Client: The target is a nucleotide kinase from Bacillota, or possibly one domain of it: MKPLIFLNGPMGVGKSTVATILQQKFDRCAYLDGDWCYQVHPFRVTEESKALIIHNIAHLLDGYLRSPDVDLILFSWVMNKREIRNAVLSRMTERGKCLFVTLTASEETLRERFQKDIAAGLRTQDGFERALSYLPDYQADFGGLKLITDGRSPEECAETILNYIVSHRED

The starting design is a 72-residue minibinder: MVEKFELSEDVRIKAVRLAGKLFFLVELRIGDKKYAQFVIQGESKEEMTEEVVKKSKEEYIKKGIRPVIVEE

Structure prediction before any mutation:
């Protein structure tokens, strides 16, 4: 079965940066950011929008799993509850070899990263407050690899995840 | 004189093909205990032997895993 890597973590932890570095270490590697599956204005959090996002994610992941042009899939999203990833998995009709990776950071590190992004116009104060509100949930055990990003470059994080993927390929 | 760091049975190497690439998973052990693991990307086992030896030596030194020999 094709590896399907779930890259979990709070907003601002560096999921997309790490994912794009990691993707470049492979041929035929797809990357899906769950946030791409809801580009709706205005942004709303309702049961209908959650259902739409999960549907779109599952549909795209199934497509990558079926395609002969894709050998490995990276999927990044904020999945601060196990129920969220379980909902994605339950909607999928194809099966991959799922590996779970959770990127975490201290509040101090997350604040520093967010302030830089806000100053650059890439993120908002409301986004930061949301990221902080989810941070306690990442104390839980999501299984797989938990990677603390404090004091590590995105390249170092990607290398750690690469080692995890390769070592579990033969399991 | 050239010194060579020889690989031992405590260094396990597995070739892994994944997503169009070749990786060498290197496991450093002392007895049955794993102390370190790293991955090297390359085209063949022969090409990677020198890099494996160099990085293995660096990892053992980093961990301080050199035994102290005590004569009785």
């Amino acid at each position: 079965m094709k590896p399907l890597i779930f890259l979990n973590g709070p907003m601002g932890v560096g999921k997309s940066t790490v994912a794009t570095i990691l993707q470049q270490k492979f041929d035929r590697c797809a990357y899906l950011d769950g946030d791409w599956c809801y580009q709706v204005h205005p942004f709303r959090v309702t049961e209908e929008s959650k259902a739409l996002i999960i549907h779109n994610i599952a549909h795209l992941l199934d497509g990558y799993l079926r395609s002969p042009d894709v050998d490995l899939i990276l999927f990044s999203w904020v999945m601060n509850k196990r129920e969220i990833r379980n909902a994605v998995l339950s909607r999928m009709t194809e099966r991959g070899k799922c590996l779970f990776v959770t990127l975490t950071a201290s509040e101090e590190t997350l604040r520093e990263r967010f302030q830089k992004d806000i100053a650059a116009g890439l993120r908002t104060q409301d986004g930061f407050e949301r990221a902080l509100s989810y941070l306690p949930d990442y104390q839980a055990d999501f299984g797989g690899l938990k990677l603390i990003t404090d004091g590590r470059s995105p390249e170092e994080c990607a290398e750690t995840i690469l080692n995890y993927i390769v070592s579990h390929r033969e399991d | 004189m050239v010194e060579k760091f020889e690989l031992s049975e405590d260094v396990r190497i597995k070739a892994v093909r994944l997503a169009g690439k070749l990786f060498f998973l290197v496991e450093l052990r002392i007895g049955d205990k794993k102390y370190a693991q790293f991955v090297i990307q390359g085209e063949s086992k022969e090409e990677m032997t020198e890099e494996v030896v160099k990085k293995s030596k660096e990892e053992y030194i980093k961990k301080g895993i050199r035994p102290v020999i005590v004569e009785e």

How does it sit?

Consultant: Its sheet lies against the target's Phe26 loop and the helix bearing Leu162, Asn163 and Val166. Binder residues Val16, Leu18, Phe23, Leu25 and Val39 supply packing, while its Lys21 and Lys55 form salt bridges with the target's Asp27 and Glu159, respectively. Every structure and binding effect here is computed, so however believable, none is a measurement.

Client: Take G20Y with K55N. The binder's loop residue Gly20 grazes target Asp27, Arg28 and Asp71, and helical Lys55 pairs with Glu159.

Consultant: This mutant scores below the start, and its placement is uncertain. Tyrosine may crowd the loop, or the loss of lysine's charge may matter.

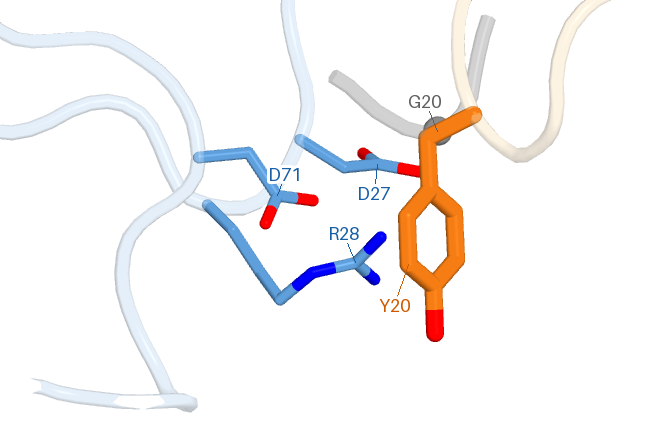
G20Y overlaid on the starting pose near target Asp27, Arg28 and Asp71, with the old residue gray, the new one orange and the target blue. Only one of the repeated predictions is pictured each time, with dashes for its possible hydrogen bonds; the text goes by what most predictions agree on, which may be fewer bonds.

Client: What about K21Y with Q37H? Both are strand positions: Lys21 lies on target Phe26 and pairs with Asp27, while Gln37 brushes Asn163 and Ser167.

Consultant: The pair is predicted to be harmful, with no reliable pose. Tyrosine cannot form lysine's salt bridge, though histidine could share the blame.

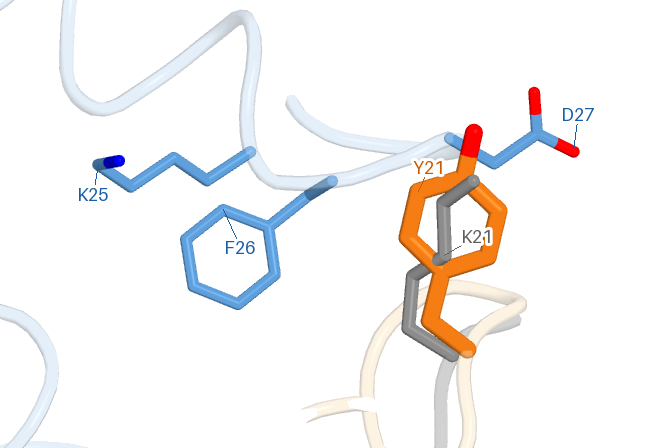
K21Y beside target Lys25, Phe26 and Asp27.

Client: And V16Y alone? Val16, in the second strand, rests against target Val166 and Arg169.

Consultant: Expect a weaker binder. No convincing arrangement emerges, perhaps because the ring is too large for valine's space.

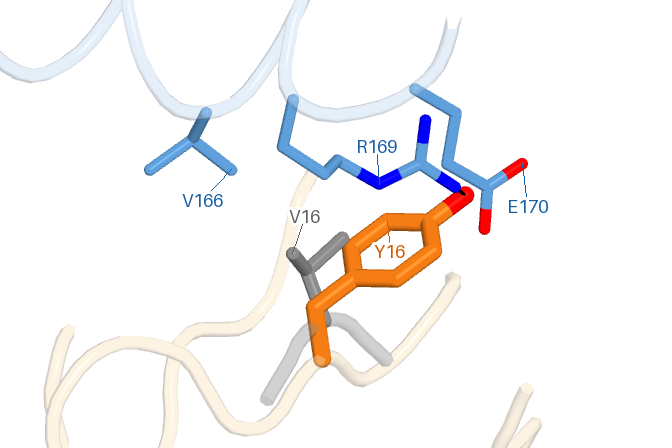
V16Y near target Val166, Arg169 and Glu170.

Client: On the same strand, Leu18 contacts target Pro3, Phe26, Leu72 and Arg169. What does L18M do?

Consultant: It is predicted to be harmless, but brings no gain, so leucine stays. Methionine trades Pro3 for Ile165 and Val166, suggesting that this greasy patch accepts a flexible chain of similar size.

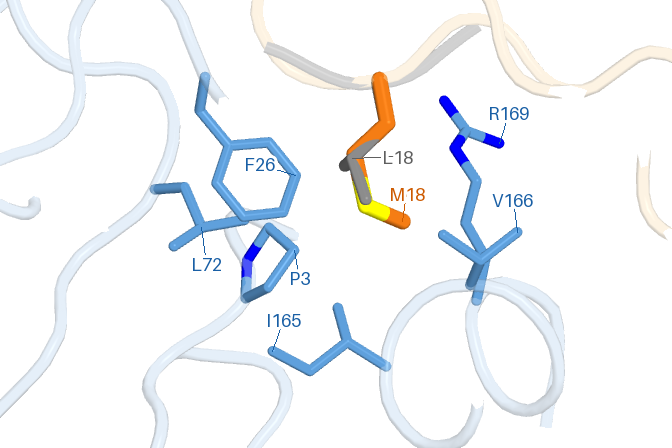
L18M among target Pro3, Phe26, Leu72, Ile165, Val166 and Arg169.

Client: Suppose K21Y comes with L25R. Lys21 has its bridge to target Asp27, and the binder's Leu25, on the same strand, touches Ser167.

Consultant: That combination is computed to be unfavorable and has no dependable pose. Both tyrosine mutants give up the bridge, a plausible common cause, although neither isolates it.

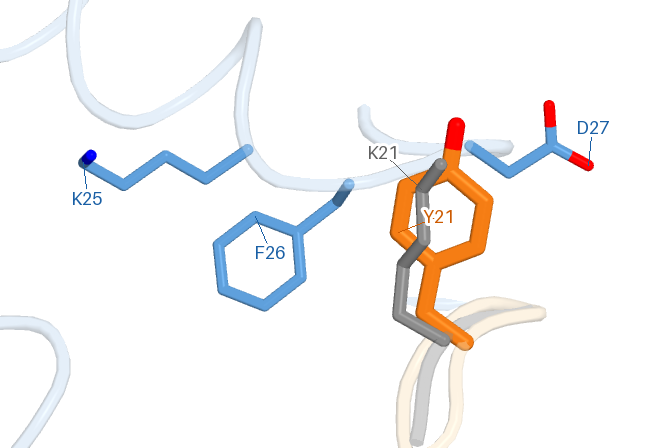
K21Y next to target Lys25, Phe26 and Asp27.

Client: How about L18I, at the leucine lying between target Pro3, Phe26, Leu72 and Arg169?

Consultant: It scores about level with the start, which remains the best design so far. Isoleucine leaves Pro3 and Leu72 but reaches Ile165 and Val166, so the exact aliphatic shape seems negotiable.

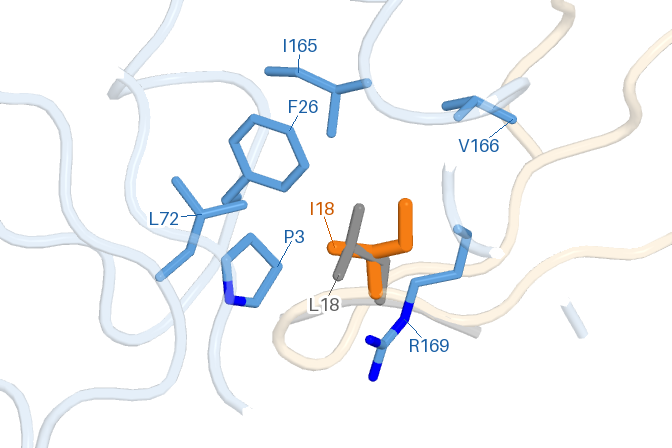
L18I with target Pro3, Phe26, Leu72, Ile165, Val166 and Arg169.

Client: Consider F23M with I65Y. Phe23, in the third strand, meets target Phe26, Leu162 and Val166; loop residue Ile65 has no lasting contact.

Consultant: This mutant is predicted to bind more tightly and becomes the best design so far. Met23 keeps Phe26 and Leu162, while Tyr65 makes no stable contact. The binder's Leu25 shifts from Ser167 to Val166, and its Lys14 now lies near the like-charged Arg169. Flexible methionine may let the sheet settle, but the credit cannot be divided.

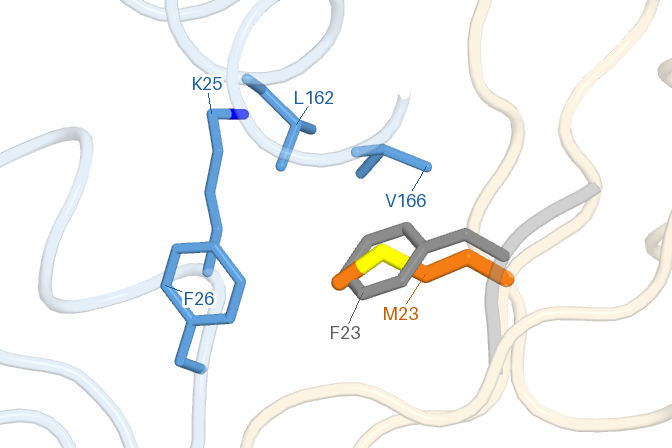
F23M near target Phe26, Leu162 and Val166.

Client: From there, what of L18F with M23I? Leu18 touches target Phe26, Leu72 and Arg169, and Met23 touches Phe26 and Leu162.

Consultant: It scores below the best design so far, without a trustworthy pose. A rigid ring and a branched chain may fit poorly together around Phe26.

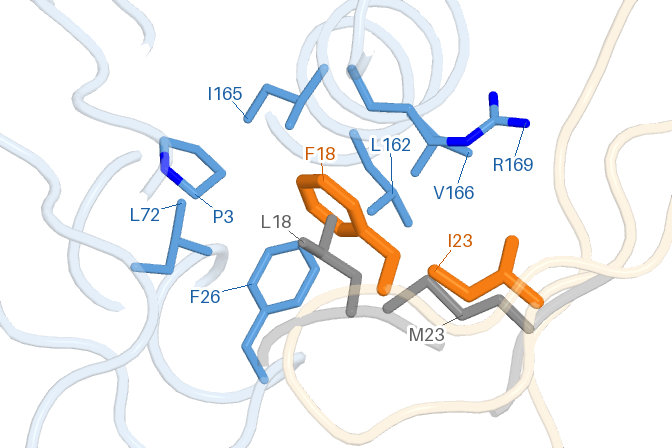
L18F and M23I around target Phe26, Leu72, Leu162 and Val166.

Client: And A19I with Q37N? Loop residue Ala19 sits on target Phe26 and bonds backbone to backbone with Asp27. Gln37 now hydrogen-bonds to Asn163 and Ser167.

Consultant: Binding is predicted to be much weaker, and the placement is unresolved. Isoleucine could push the backbones apart, and the shorter asparagine might miss glutamine's partners.

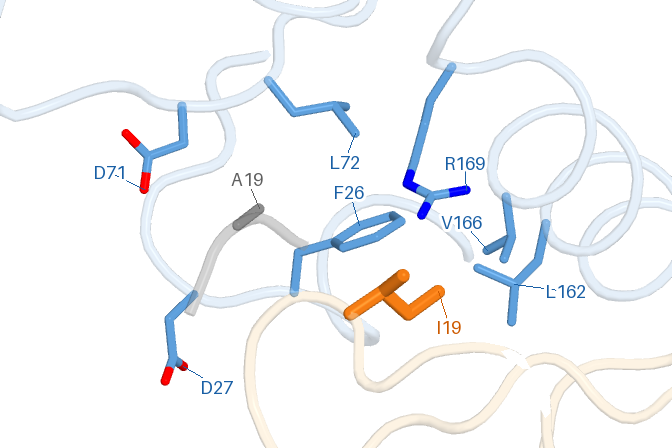
A19I overlaid on the earlier pose near target Phe26, Asp27 and Leu72.

Client: What happens with V2S and K14E? Val2, in the first strand, has no regular partner, and Lys14, in the second, is near target Arg169.

Consultant: The pair is computed to be favorable, and both replacements are kept. Glu14 forms a salt bridge with Arg169, which Ser2 skims and the binder's Leu18 leaves. Binder Tyr65 and Arg66 also engage Glu156. Turning repulsion into attraction is the likeliest explanation, though it is not tested alone.

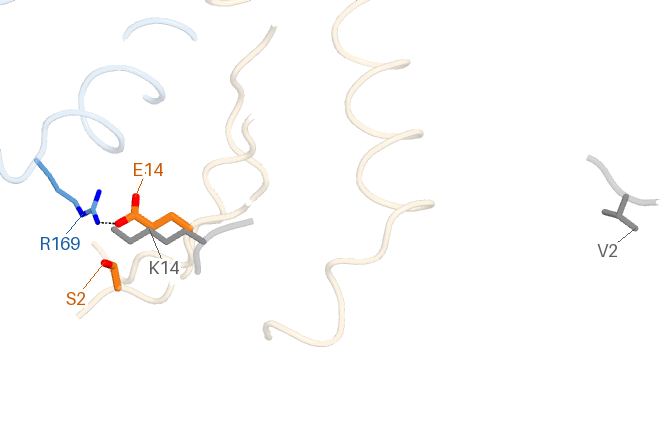
K14E and V2S beside target Arg169.

Client: Take K21D with R66W. Lys21 lies against target Lys25 and Phe26 and pairs with Asp27. Loop residue Arg66 has a backbone hydrogen bond to Glu156, but sits near the positive Arg152.

Consultant: This scores far below the best design so far, with no clear pose. Aspartate would face another negative charge at Asp27, and tryptophan may disturb its own loop.

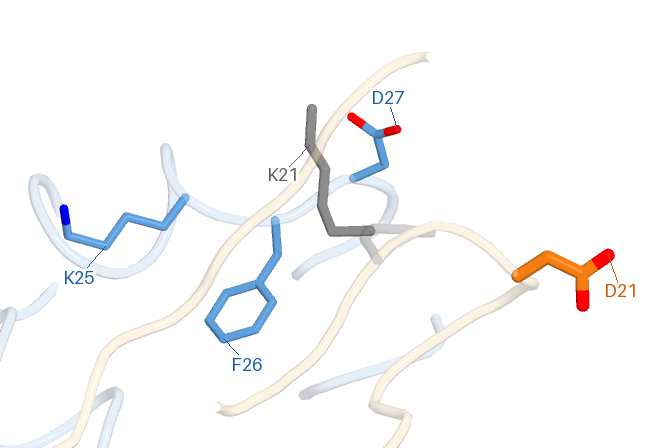
K21D overlaid on the earlier pose beside target Lys25, Phe26 and Asp27.

Client: What about A19L with G64T? Ala19 holds target Phe26 and the Asp27 backbone, while loop residue Gly64 just reaches Glu156.

Consultant: A far weaker binder is expected, and its position is uncertain. Leucine may overfill alanine's spot, or threonine may restrict a bend that glycine allows.

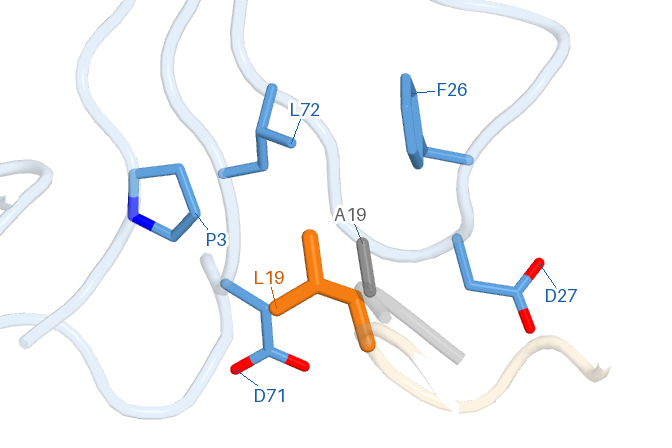
A19L near target Phe26, Asp27 and Leu72.

Client: E14D with R66K preserves both charges. Glu14 pairs with target Arg169, and Arg66 bonds to Glu156 near Arg152. How does it fare?

Consultant: It is predicted to bind more weakly. Asp14 retains the salt bridge, whereas Lys66 has no persistent contact. That points tentatively to position 66, where charge alone may not suffice.

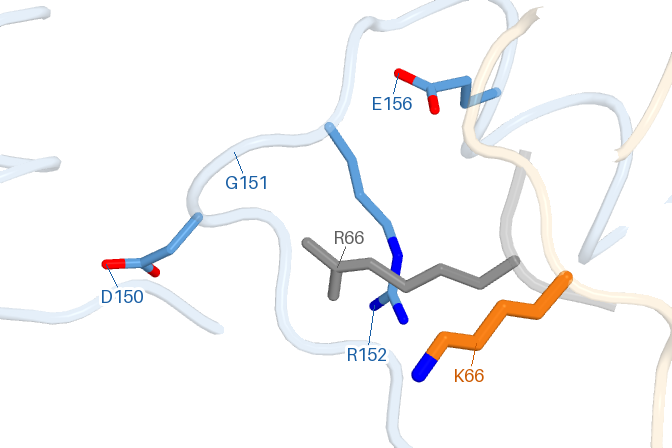
R66K near target Asp150, Gly151, Arg152 and Glu156.

Client: And K21E with F38S? Lys21 bridges to target Asp27, and Phe38, in the fourth strand, hardly touches Asn163.

Consultant: The prediction is strongly unfavorable, with no settled pose. Glutamate probably repels Asp27, although losing phenylalanine could also loosen the binder's fold.

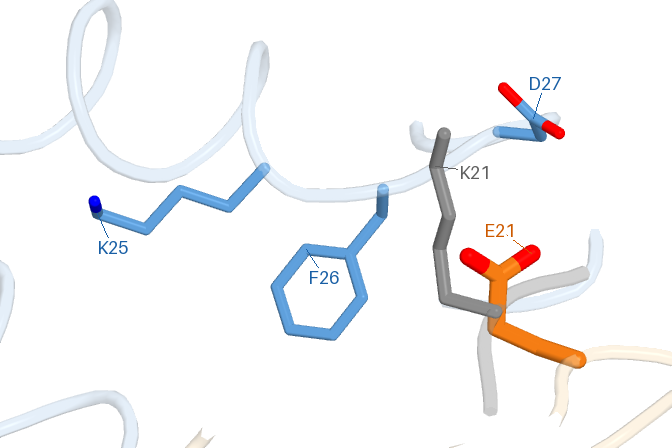
K21E overlaid on the earlier pose beside target Lys25, Phe26 and Asp27.

Client: The binder's Glu27, in the third strand, makes no sustained contact with the target. What does E27K do?

Consultant: It scores far above the best design so far and takes its place. The new lysine makes no sustained contact either, so contacts do not explain the gain. Longer-range electrostatics or an effect within the binder is conceivable.

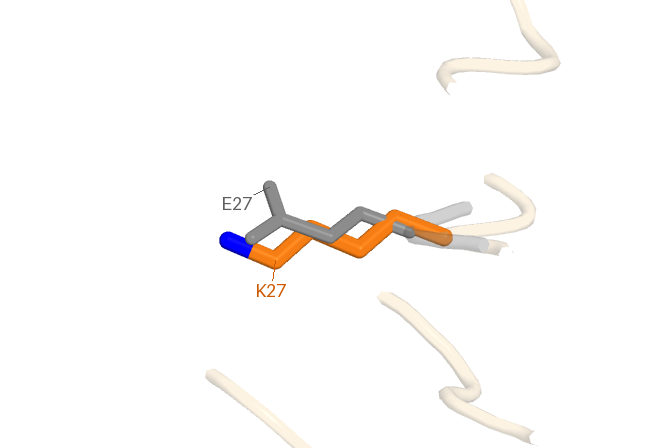
E27K, with no target residue close enough to be drawn.

Client: Consider A19L with Y65F. Ala19 now touches target Leu72 as well as Phe26 and Asp27, and Tyr65 lies along Glu155, Glu156 and Glu159.

Consultant: This is predicted to be very harmful, and no credible pose results. Tyrosine's hydroxyl may matter beside those acids, but every mutant enlarging Ala19 scores much lower, which suggests crowding there.

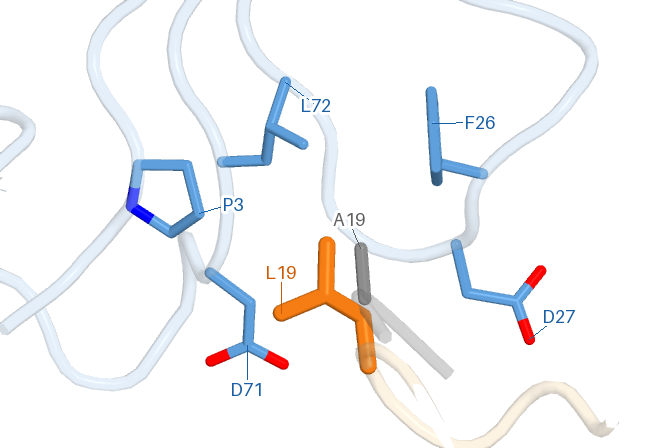
A19L among target Phe26, Asp27 and Leu72.

Client: What of V68Q alone? Val68, in a loop, nestles against target Asn163.

Consultant: The mutant is expected to be a much weaker binder. Glutamine only grazes Asn163, so compact nonpolar packing seems to suit this spot despite its polar partner.

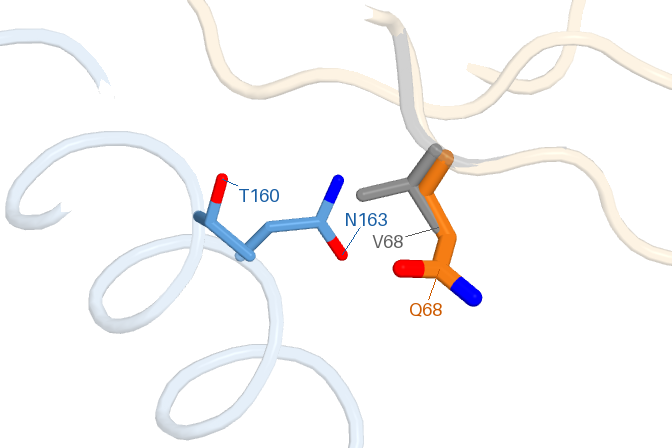
V68Q near target Thr160 and Asn163.

Client: And Y60R? Tyr60, on the binder's helix, lightly touches target Glu159.

Consultant: That replacement is predicted to be helpful and is kept. Arg60 forms a salt bridge with Glu159, which presumably outweighs two losses: the binder's Ser2 drops a hydrogen bond to Arg169, and its Leu18 leaves Pro3.

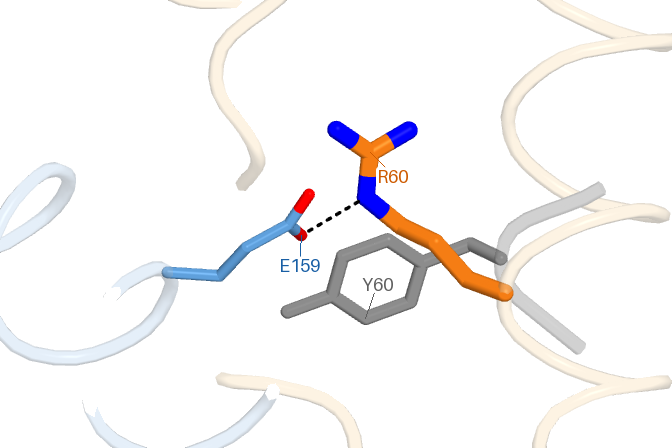
Y60R beside target Glu159.

Client: Which design is best overall?

Consultant: The one carrying V2S, K14E, F23M, E27K, Y60R and I65Y. It scores far above the start, with a confidently modelled interface. Its sequence is: MSEKFELSEDVRIEAVRLAGKLMFLVKLRIGDKKYAQFVIQGESKEEMTEEVVKKSKEERIKKGYRPVIVEE

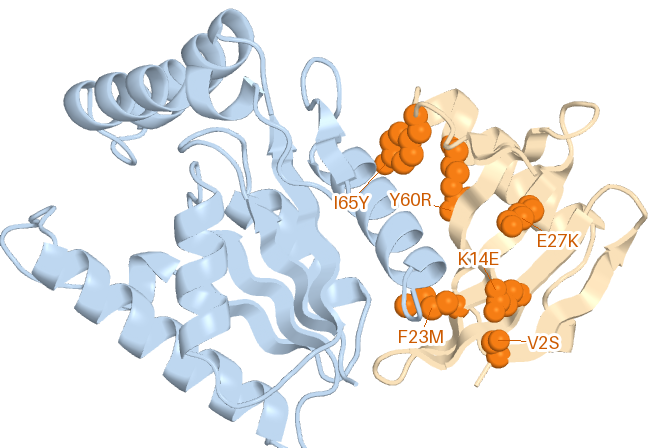
The final complex, with the target pale blue, the binder pale orange and side chains that differ from the start as orange spheres.

Client: So what does this target want from a binder?

Consultant: The predictions favor modestly sized nonpolar side chains over the target's Phe26, Leu72, Leu162 and Val166, supplied by binder Val16, Leu18, Met23, Leu25 and Val39. Position 18 also tolerates methionine or isoleucine. A small Ala19 appears to suit the backbone bond to target Asp27, while binder Gln37 hydrogen-bonds to Asn163 and Val68 packs against it.

Around that center, they favor complementary charges: binder Glu14 opposite Arg169, Lys21 opposite Asp27 and Arg60 opposite Glu159. Binder Tyr65 and Arg66 line the target's acidic stretch around Glu156, and lysine is preferred at binder position 27 for reasons the contacts leave open.

They argue against tyrosine at binder position 16 and glutamine at 68. Bulk at 19, 20 or, in aromatic form, 18 also looks risky, as does giving up Lys21 or Arg66, especially placing an acid at 21, though those warnings rest on paired replacements.